The target is a bacterial four helix bundle protein.

Target sequence: MKGDDIAERLLDFSARIVKLANALPKSTVGMHVCGQIVRSGTSAGANYEEARGAESKSDFVHKLAISLKELRETRYWLKVISRTELIAPARMRRITQEADELCRIVSKSISTVRQRKPNAEKRR

Starting nanobody (numbered sequentially along the chain): QVQLVESGGGLVQVGGSLRLSCVVSGSVSRLNTMGWYRQAPGKRREMVADISYYGSTEYAGSVKGRFTISRDNAKKTSYLQMNNVKPEDTGVYYCRLGEFGEYWGQGTQVTVSS

Computed backbone of the complex, before any changes:
Amino acid sequence: MKGDDIAERLLDFSARIVKLANALPKSTVGMHVCGQIVRSGTSAGANYEEARGAESKSDFVHKLAISLKELRETRYWLKVISRTELIAPARMRRITQEADELCRIVSKSISTVRQRKPNAEKRR
Amino acid sequence: QVQLVESGGGLVQVGGSLRLSCVVSGSVSRLNTMGWYRQAPGKRREMVADISYYGSTEYAGSVKGRFTISRDNAKKTSYLQMNNVKPEDTGVYYCRLGEFGEYWGQGTQVTVSS
Repeated sequence: MKGDDIAERLLDFSARIVKLANALPKSTVGMHVCGQIVRSGTSAGANYEEARGAESKSDFVHKLAISLKELRETRYWLKVISRTELIAPARMRRITQEADELCRIVSKSISTVRQRKPNAEKRR
Repeated sequence: QVQLVESGGGLVQVGGSLRLSCVVSGSVSRLNTMGWYRQAPGKRREMVADISYYGSTEYAGSVKGRFTISRDNAKKTSYLQMNNVKPEDTGVYYCRLGEFGEYWGQGTQVTVSS
């Protein structure tokens, strides 16, 4: 999968997160979760786009790591929504699976770049 | 406005085949899943199959290996190929569009007779 394909997939994920957020209850709890998941879920793709413009392999890996952290936070909020049934768990299955897959994809991208450059030379 | 129109329902003999179609009028994005649900008399509506824009499919255990869902994104259409039908497949079949903002068709009756 090329970087353009991953970027497009993350954009689609961001749009799905927005649609999910609109389906949350208009309660205090629902609105809180809405704010959190919209921020993290849309930031993952934005940081991936920033990584695509990186000026070095080290910069690229750093920006991908930020994207991955946002995806992991998004996955956490998806699990909260499911466990609290703010949206019926059956409706949460596919987007949660996509979050997991995107985490694996971005993590693999980081590993691939590090394979070309030893990561033991400097502190993290 | 988005509207879903099912077709292809009807009477089919046990062991036979039937193909359901669902055409969407209006906009369909790559974010929309398409699916088929059914409701037998006296039972709740249950998922039969669904398919993501990217082709990822899921099936109820009772139909796996016998039914196939597909979609033609250019035609805004999903298909449910029902093979080796059984009496328990009798019910009203509903087309579904959307992961979180659900749209439903009016339903099409499938009746399996011996």

All the structures and binding outcomes here come from computation, and none has been measured.

## Variant 1: T33I+Y54R+T57P

Problem: I'm tempted to drop T33I+Y54R+T57P from the panel. Would that mean missing a better predicted binder?

Solution: Yes, keep it; it is predicted to bind better than the starting design. In the binder's CDR1, Thr33 only grazes target Arg94, whereas Ile33 packs against it. In CDR2, Arg54 gives up Tyr54's hydrogen bond to target Asp12, and position 57 stays at the fringe of Arg94. The added packing may explain the gain, but no replacement is tested alone. This variant becomes the template, the running best on which the next is built.

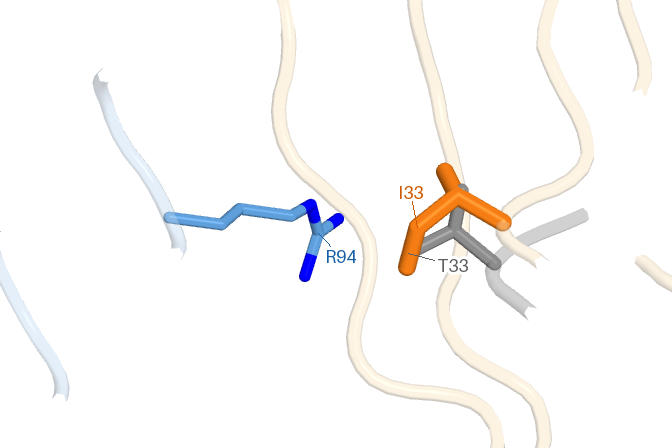
T33I beside target Arg94, with the old side chain in gray, the new one in orange and the target in blue. These views use one predicted model apiece and draw its polar contacts as dashes; a bond that most other predictions lack is treated as absent in the text.

## Variant 2: S56T

Problem: Please excuse the basic question, but what does S56T do to predicted affinity?

Solution: It leaves it about the same. Serine and threonine at this CDR2 position both make a backbone hydrogen bond to target Arg94, so the extra methyl group seems to matter little. Binder Glu102 gains a salt bridge to target Arg91, without evident benefit. The template keeps Ser56.

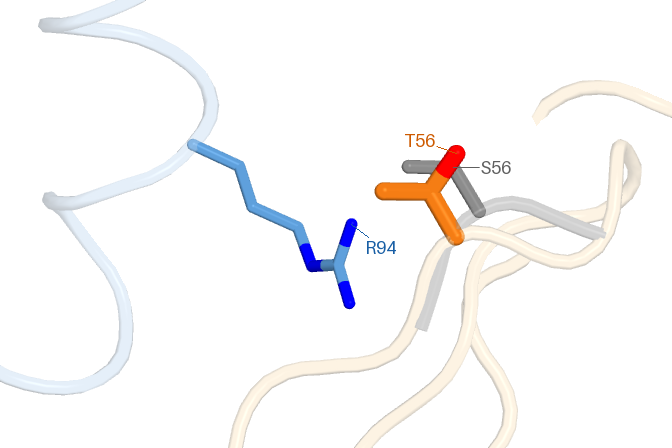
S56T next to target Arg94.

## Variant 3: R30T

Problem: Will the modelled binder hold the target less tightly after R30T?

Solution: No, about equally tightly. Arg30 in CDR1 forms salt bridges with target Glu8 and Asp12, and threonine makes no lasting contact. However, binder Arg54 picks up a salt bridge to Asp12, and binder Ser29 hydrogen bonds to target Lys19, which may compensate. Arg30 stays.

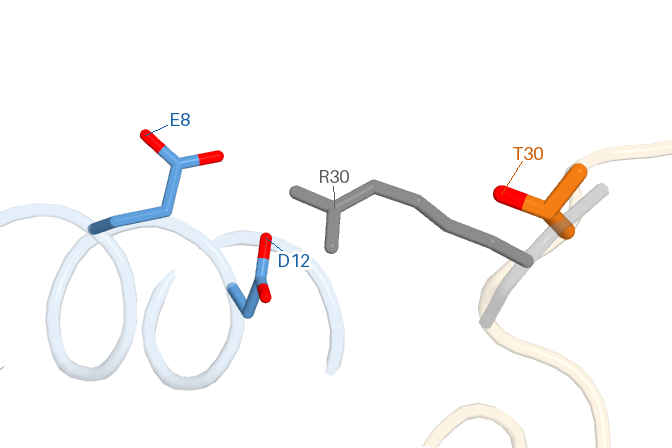
R30T with target Glu8 and Asp12.

## Variant 4: E99Q

Problem: Report the expected binding outcome of E99Q relative to the template.

Solution: Likely severely impaired. Glu99 in CDR3 forms a salt bridge with target Arg16 and a hydrogen bond to the backbone of target Ile95. With glutamine, no reliable binding pose emerges. The two side chains have nearly the same shape, which points to the negative charge as the essential feature. Glu99 is retained.

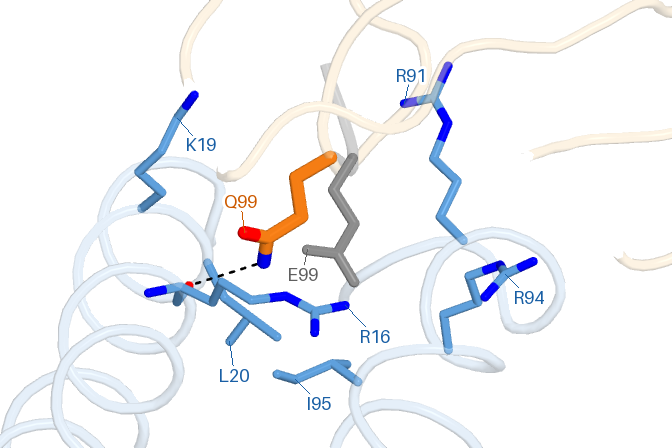
E99Q among target residues including Arg16, Arg94 and Ile95.

## Variant 5: D50G+E58W+G101Y

Problem: What's the computed verdict on D50G+E58W+G101Y?

Solution: Strongly unfavourable, with much weaker predicted binding. In the template's CDR2, Asp50 holds target Arg94 through a salt bridge and a backbone hydrogen bond, while Glu58 pairs with target Arg93 and packs on Arg94. Gly101 in CDR3 just brushes target Arg91. The variant cannot be placed on the target with confidence. Removing two acids from a basic patch is a plausible cause, though the three replacements cannot be separated. None is kept.

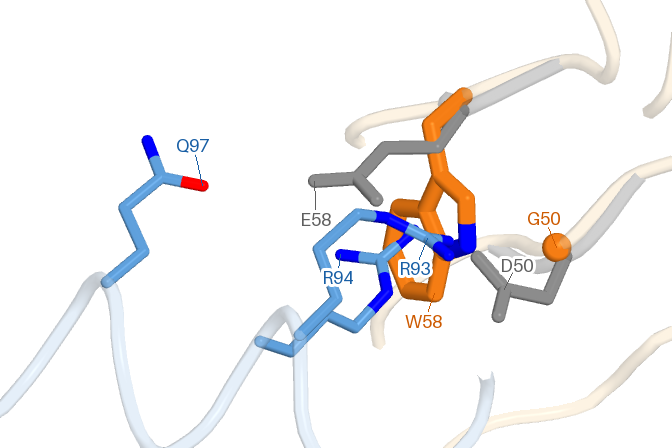
E58W and D50G laid onto the earlier design's pose, near target Arg93, Arg94 and Gln97.

## Variant 6: I33Y

Problem: If I drop I33Y from the panel, do I miss a better predicted binder?

Solution: No, it is expected to bind about the same. Tyr33 keeps isoleucine's packing on target Arg94 and also reaches target Arg16, packing and hydrogen bonding there. Binder Tyr53 gains packing on Arg16, and binder Arg54 and Glu58 gain salt bridges to target Asp12 and Arg94, respectively. The contacts do not explain why all this brings no gain. Ile33 remains.

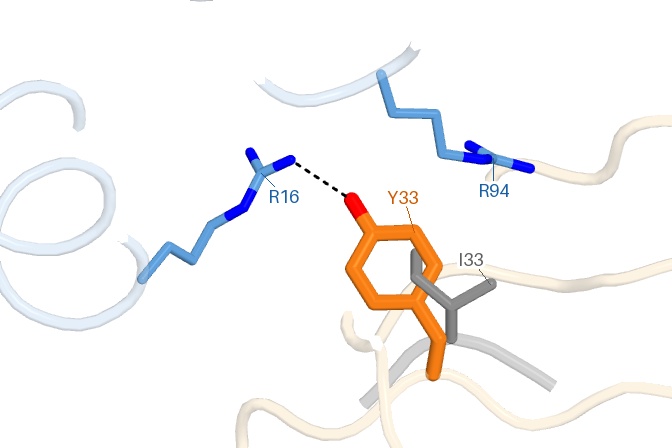
I33Y with target Arg16 and Arg94.

## Variant 7: S52E

Problem: A basic question, but what does S52E do to predicted affinity?

Solution: It leaves it essentially alone. Ser52 in CDR2 hardly reaches target Arg94, while glutamate packs against it and forms a salt bridge. The charges suit each other, but the cost of ordering and desolvating a long, flexible side chain may cancel the benefit. The template is unchanged.

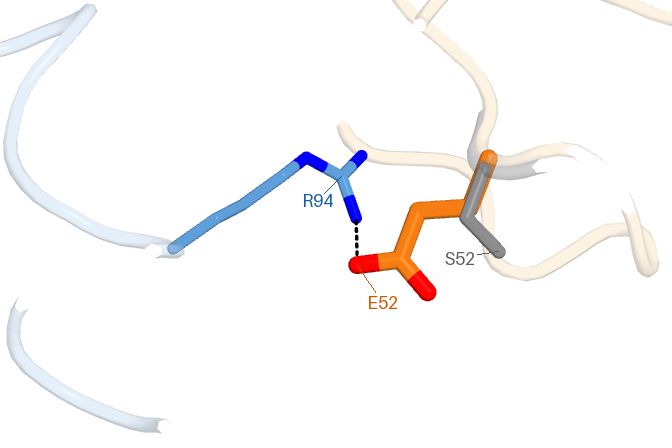
S52E beside target Arg94.

## Variant 8: E99W

Problem: Will the target be bound less tightly in the model after E99W?

Solution: Yes, far less tightly. Tryptophan cannot reproduce binder Glu99's salt bridge to target Arg16, and no dependable pose remains. Its bulk may be an added burden, but the glutamine result suggests that losing the charge is enough. Glu99 stays.

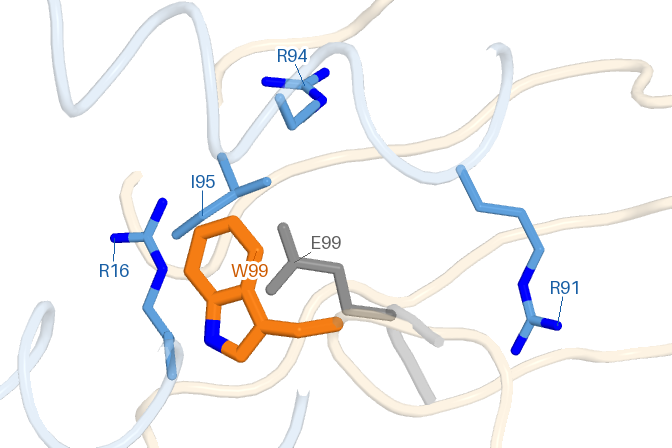
E99W with target Arg16, Arg91, Arg94 and Ile95.

## Variant 9: S52D

Problem: Report the expected outcome of S52D against the template.

Solution: Binding is likely improved. Asp52 turns serine's glancing contact with target Arg94 into packing and a salt bridge. Glutamate makes the same kinds of contact without a gain, so the shorter acid perhaps fits with less strain or loss of freedom. Elsewhere, binder Glu102 pairs with target Arg91, while binder Arg54 comes close to the like charge of target Arg9. This variant is the new template.

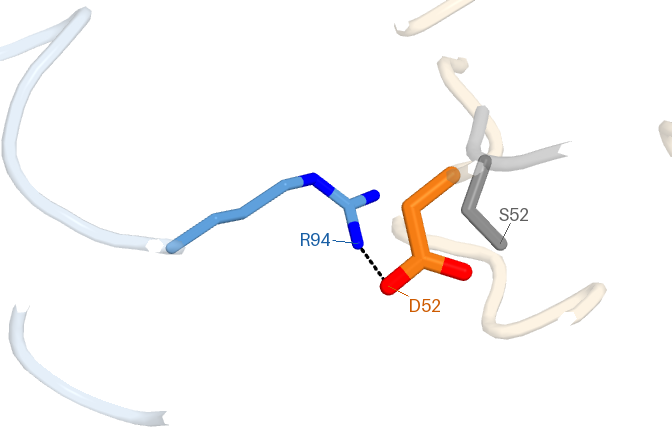
S52D beside target Arg94.

## Variant 10: R30N+I33V+Y53N

Problem: What's the verdict on R30N+I33V+Y53N?

Solution: Unfavourable, with far weaker predicted binding. Asn30 loses the salt bridges to target Glu8 and Asp12, Val33 scarcely reaches target Arg94, and Asn53 in CDR2 loses tyrosine's packing on target Asp12 and Arg16. Binder Leu31 also lifts off Asp12 and Arg16, and binder Glu102 loses its bridge to target Arg91. Three smaller side chains appear to thin the interface too much, though the share of each is unknown. The template stands.

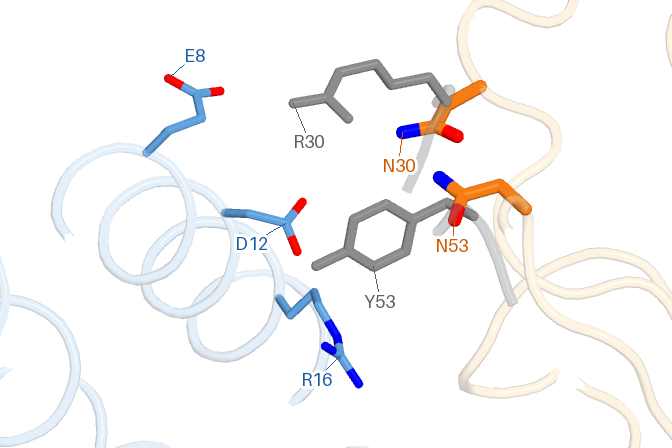
R30N and Y53N with target Glu8, Asp12 and Arg16.

## Variant 11: R30N+R54K+R96G

Problem: I'm tempted to leave out R30N+R54K+R96G. Would I miss a better binder?

Solution: No, drop it; predicted binding declines sharply. Binder Arg54 and Arg96, the latter in CDR3, sit near the like charges of target Arg9 and Arg91, respectively, and their replacements make no lasting contact. That might seem a relief, but Asn30 again loses its salt bridges, binder Leu31 its packing, and binder Glu102 its bridge to Arg91. Since R30T is tolerated, losing Arg30's bridges is probably not the whole explanation. Asparagine itself may unsettle CDR1, but it is never tested alone. The template is unchanged.

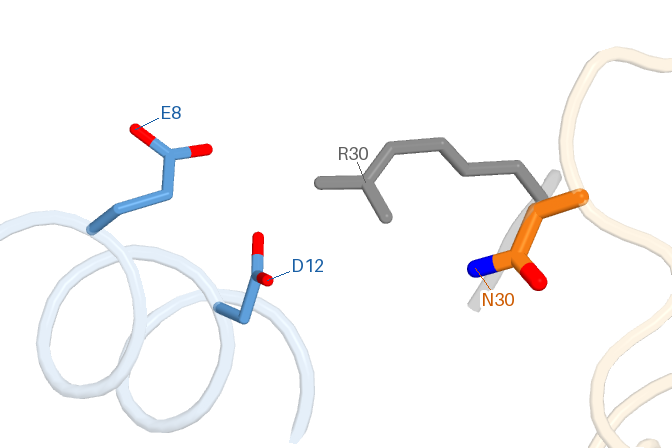
R30N with target Glu8 and Asp12.

## Variant 12: E102D

Problem: Forgive a simple question: what does E102D do to modelled affinity?

Solution: It reduces it greatly. Glu102 in CDR3 both packs on target Arg91 and forms a salt bridge with it. Aspartate has the same charge but is one carbon shorter, and it makes only fleeting contact. Binder Asp52 also loses its packing on target Arg94. Reach seems to matter here, so Glu102 is kept.

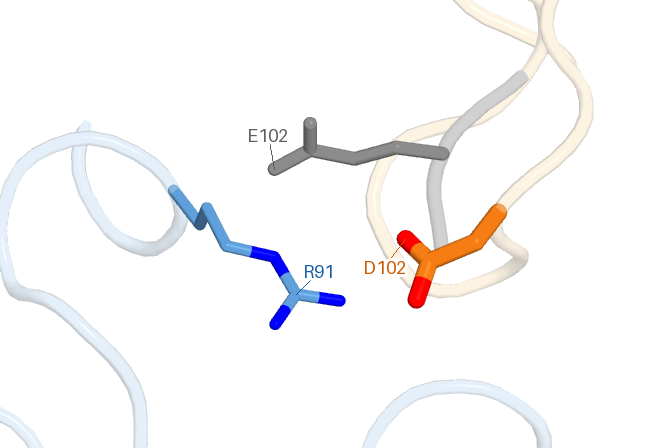
E102D next to target Arg91.

## Variant 13: I51R

Problem: Is the target predicted to be bound less tightly after I51R?

Solution: Yes, less tightly. Both side chains at this CDR2 position only skim target Arg94, and binder Asp50 even gains a salt bridge to target Arg93, so the contacts do not account for the decline. Extra positive charge near these arginines is one possible cause. Ile51 stays.

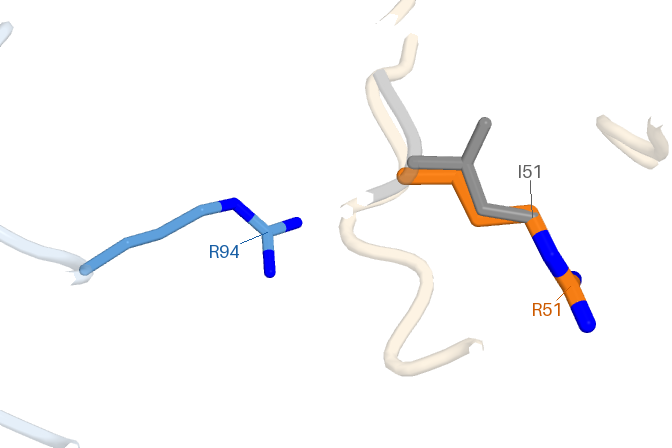
I51R near target Arg94.

## Variant 14: S29V

Problem: Report the expected binding of S29V relative to the template.

Solution: Likely comparable. Ser29 in CDR1 lightly touches target Lys19, and valine has no persistent contact. Binder Leu31 loses its packing on target Arg16 at no apparent cost. Position 29 looks peripheral, and the template keeps serine.

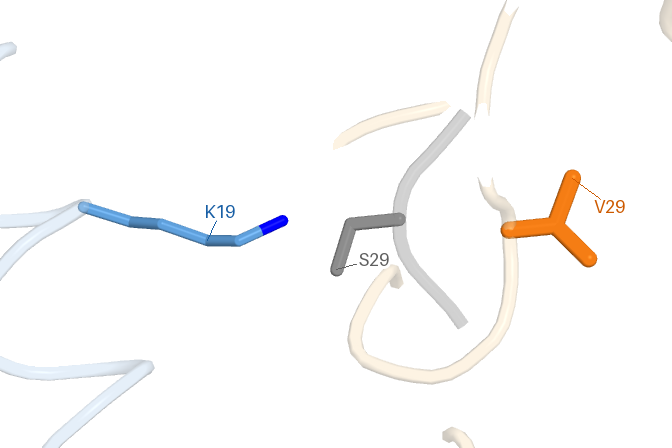
S29V near target Lys19.

## Variant 15: G101R

Problem: What's the verdict on G101R?

Solution: Favourable: predicted binding improves. Gly101 in CDR3 has no stable contact in the template, while arginine reaches out to hydrogen bond with the backbone of target Asn22. A long hydrogen bond donor seems to extend the interface, even on a target surface rich in positive charge. This variant becomes the template.

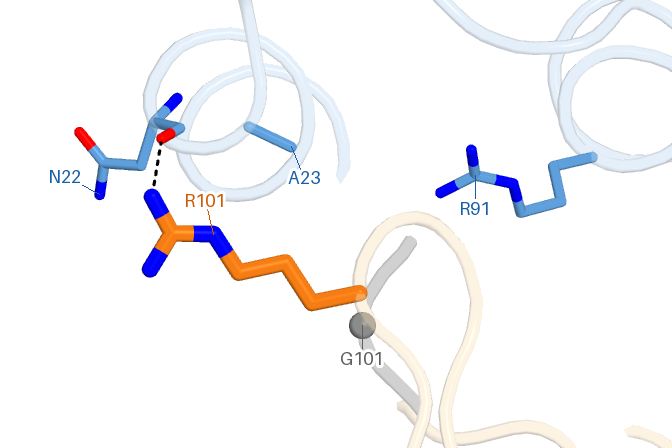
G101R with target Asn22, Ala23 and Arg91.

## Variant 16: E99S

Problem: Would dropping E99S from the panel mean missing a better binder?

Solution: No; its predicted binding falls steeply. Serine removes binder Glu99's salt bridge to target Arg16, and the model finds no trustworthy pose. Small, similar-sized and large neutral side chains all give this result, which suggests that the charge anchors the complex. Glu99 is retained.

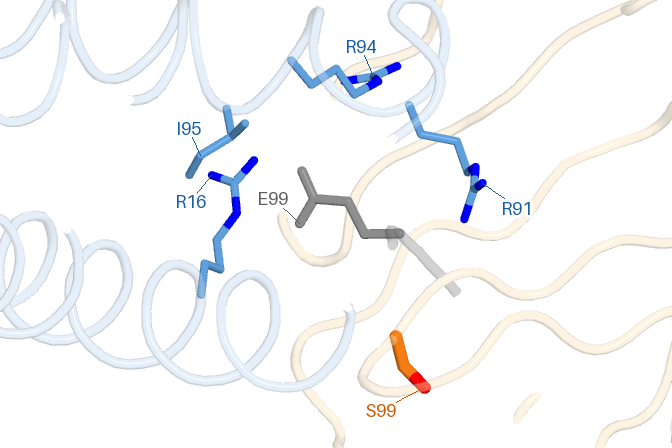
E99S laid onto the earlier design's pose, with target Arg16, Arg91, Arg94 and Ile95.

## Variant 17: I51Q

Problem: Excuse the basic question, but what does I51Q do to computed affinity?

Solution: It leaves it about where it is. Glutamine, like isoleucine, only grazes target Arg94. Tolerance of this neutral, polar side chain hints that arginine's trouble at binder position 51 comes from its charge or length. The template keeps Ile51.

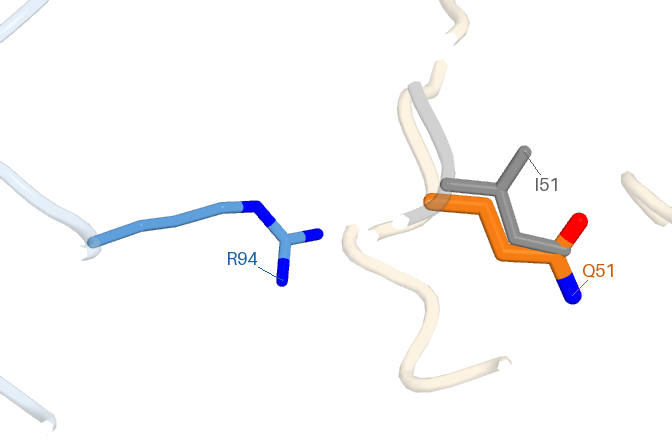
I51Q near target Arg94.

## Variant 18: D52Q

Problem: Will the modelled complex be less tight after D52Q?

Solution: Yes, less tight. Gln52 still packs on target Arg94 but loses aspartate's salt bridge. Binder Tyr53 leaves target Arg16, and binder Arg54 loses both its bridge to target Glu98 and its unfavourable closeness to Arg16. New packing by binder Leu31 on target Ala15 and Lys19, and a bridge from binder Glu58 to Arg94, do not make up the difference. This fits a preference for a short acid, and Asp52 stays.

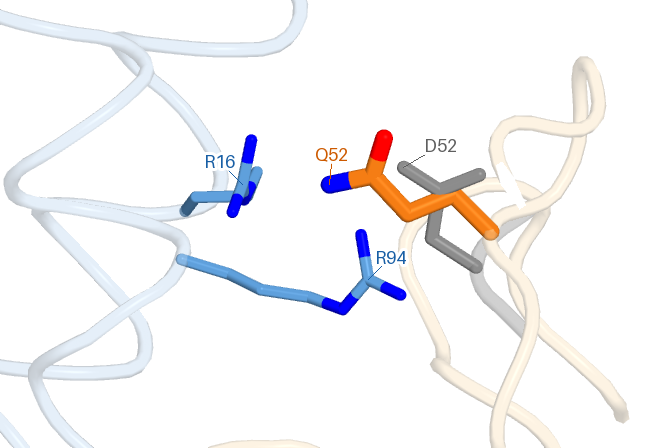
D52Q with target Arg16 and Arg94.

## Variant 19: S29A+D52T+F100L

Problem: Report the expected binding outcome of S29A+D52T+F100L.

Solution: Likely far weaker than the template. Ala29 loses a faint contact with target Lys19, and Thr52 packs on target Arg94 without a salt bridge. In CDR3, Phe100 packs on target Lys19, Leu20, Met92 and Ile95, whereas leucine packs only on Leu20 and Arg91; both make a backbone hydrogen bond to Arg91. Binder Tyr53 also leaves target Arg16, and new polar contacts from binder Arg54 and Glu58 do not compensate. The lost acid and reduced hydrophobic coverage probably both contribute, though their shares are unknown. The template stands.

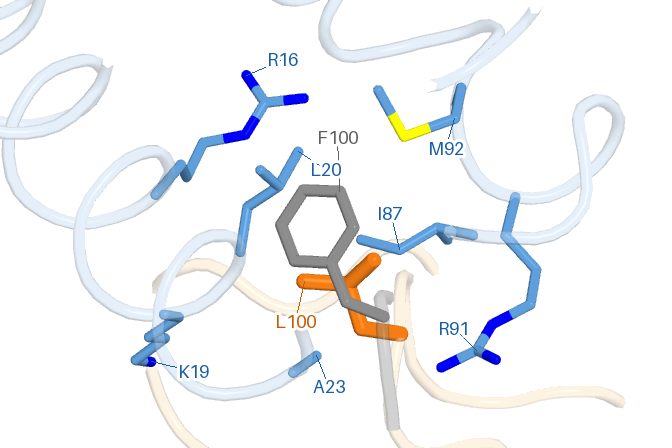
F100L among target residues including Lys19, Leu20, Arg91 and Met92.

## The final design

The best design is variant 15, which carries T33I+S52D+Y54R+T57P+G101R. It is predicted to bind far better than the starting nanobody, with a confidently modelled interface.

Final sequence: QVQLVESGGGLVQVGGSLRLSCVVSGSVSRLNIMGWYRQAPGKRREMVADIDYRGSPEYAGSVKGRFTISRDNAKKTSYLQMNNVKPEDTGVYYCRLGEFREYWGQGTQVTVSS

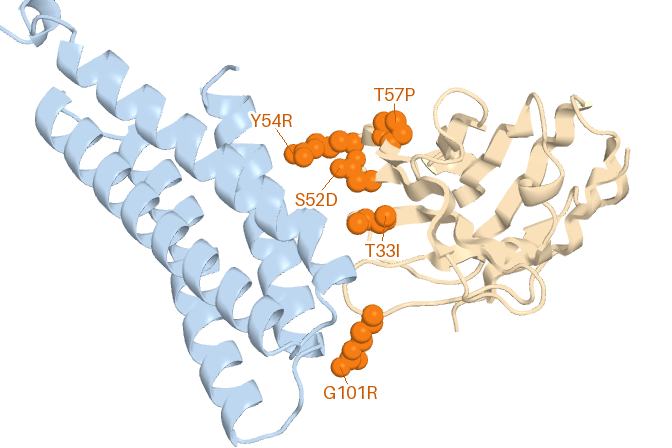
The final complex, with the target in pale blue, the binder in pale orange and the side chains that differ from the start as orange spheres.

## What this target wants

The predictions favor acids of the right length facing the target's helical, arginine-rich surface. Binder Glu99, paired with target Arg16, is the clearest requirement. Target Arg91 prefers the reach of glutamate at binder position 102, while target Arg94 prefers the shorter aspartate at 52. Binder Asp50 and Glu58 complete the pairing with target Arg94 and Arg93, although they are only tested together.

Around these charges, the models favor substantial packing groups on the binder: Phe100 over target Leu20, Met92 and Ile95, isoleucine or tyrosine at 33 against target Arg94, and Leu31 and Tyr53 along target Asp12 and Arg16. Support for Phe100, Leu31 and Tyr53 is indirect, coming from contacts and combined replacements. Arginine at binder position 101 helps, apparently by reaching the backbone of target Asn22.

The binder tolerates Val29, Thr30, Gln51 and Thr56 individually. The predictions argue against neutralizing Glu99 or Asp52, shortening Glu102, placing arginine at 51, or shrinking several contact residues at once, and Asn30 deserves caution. An extra contact alone is no guarantee of better predicted binding.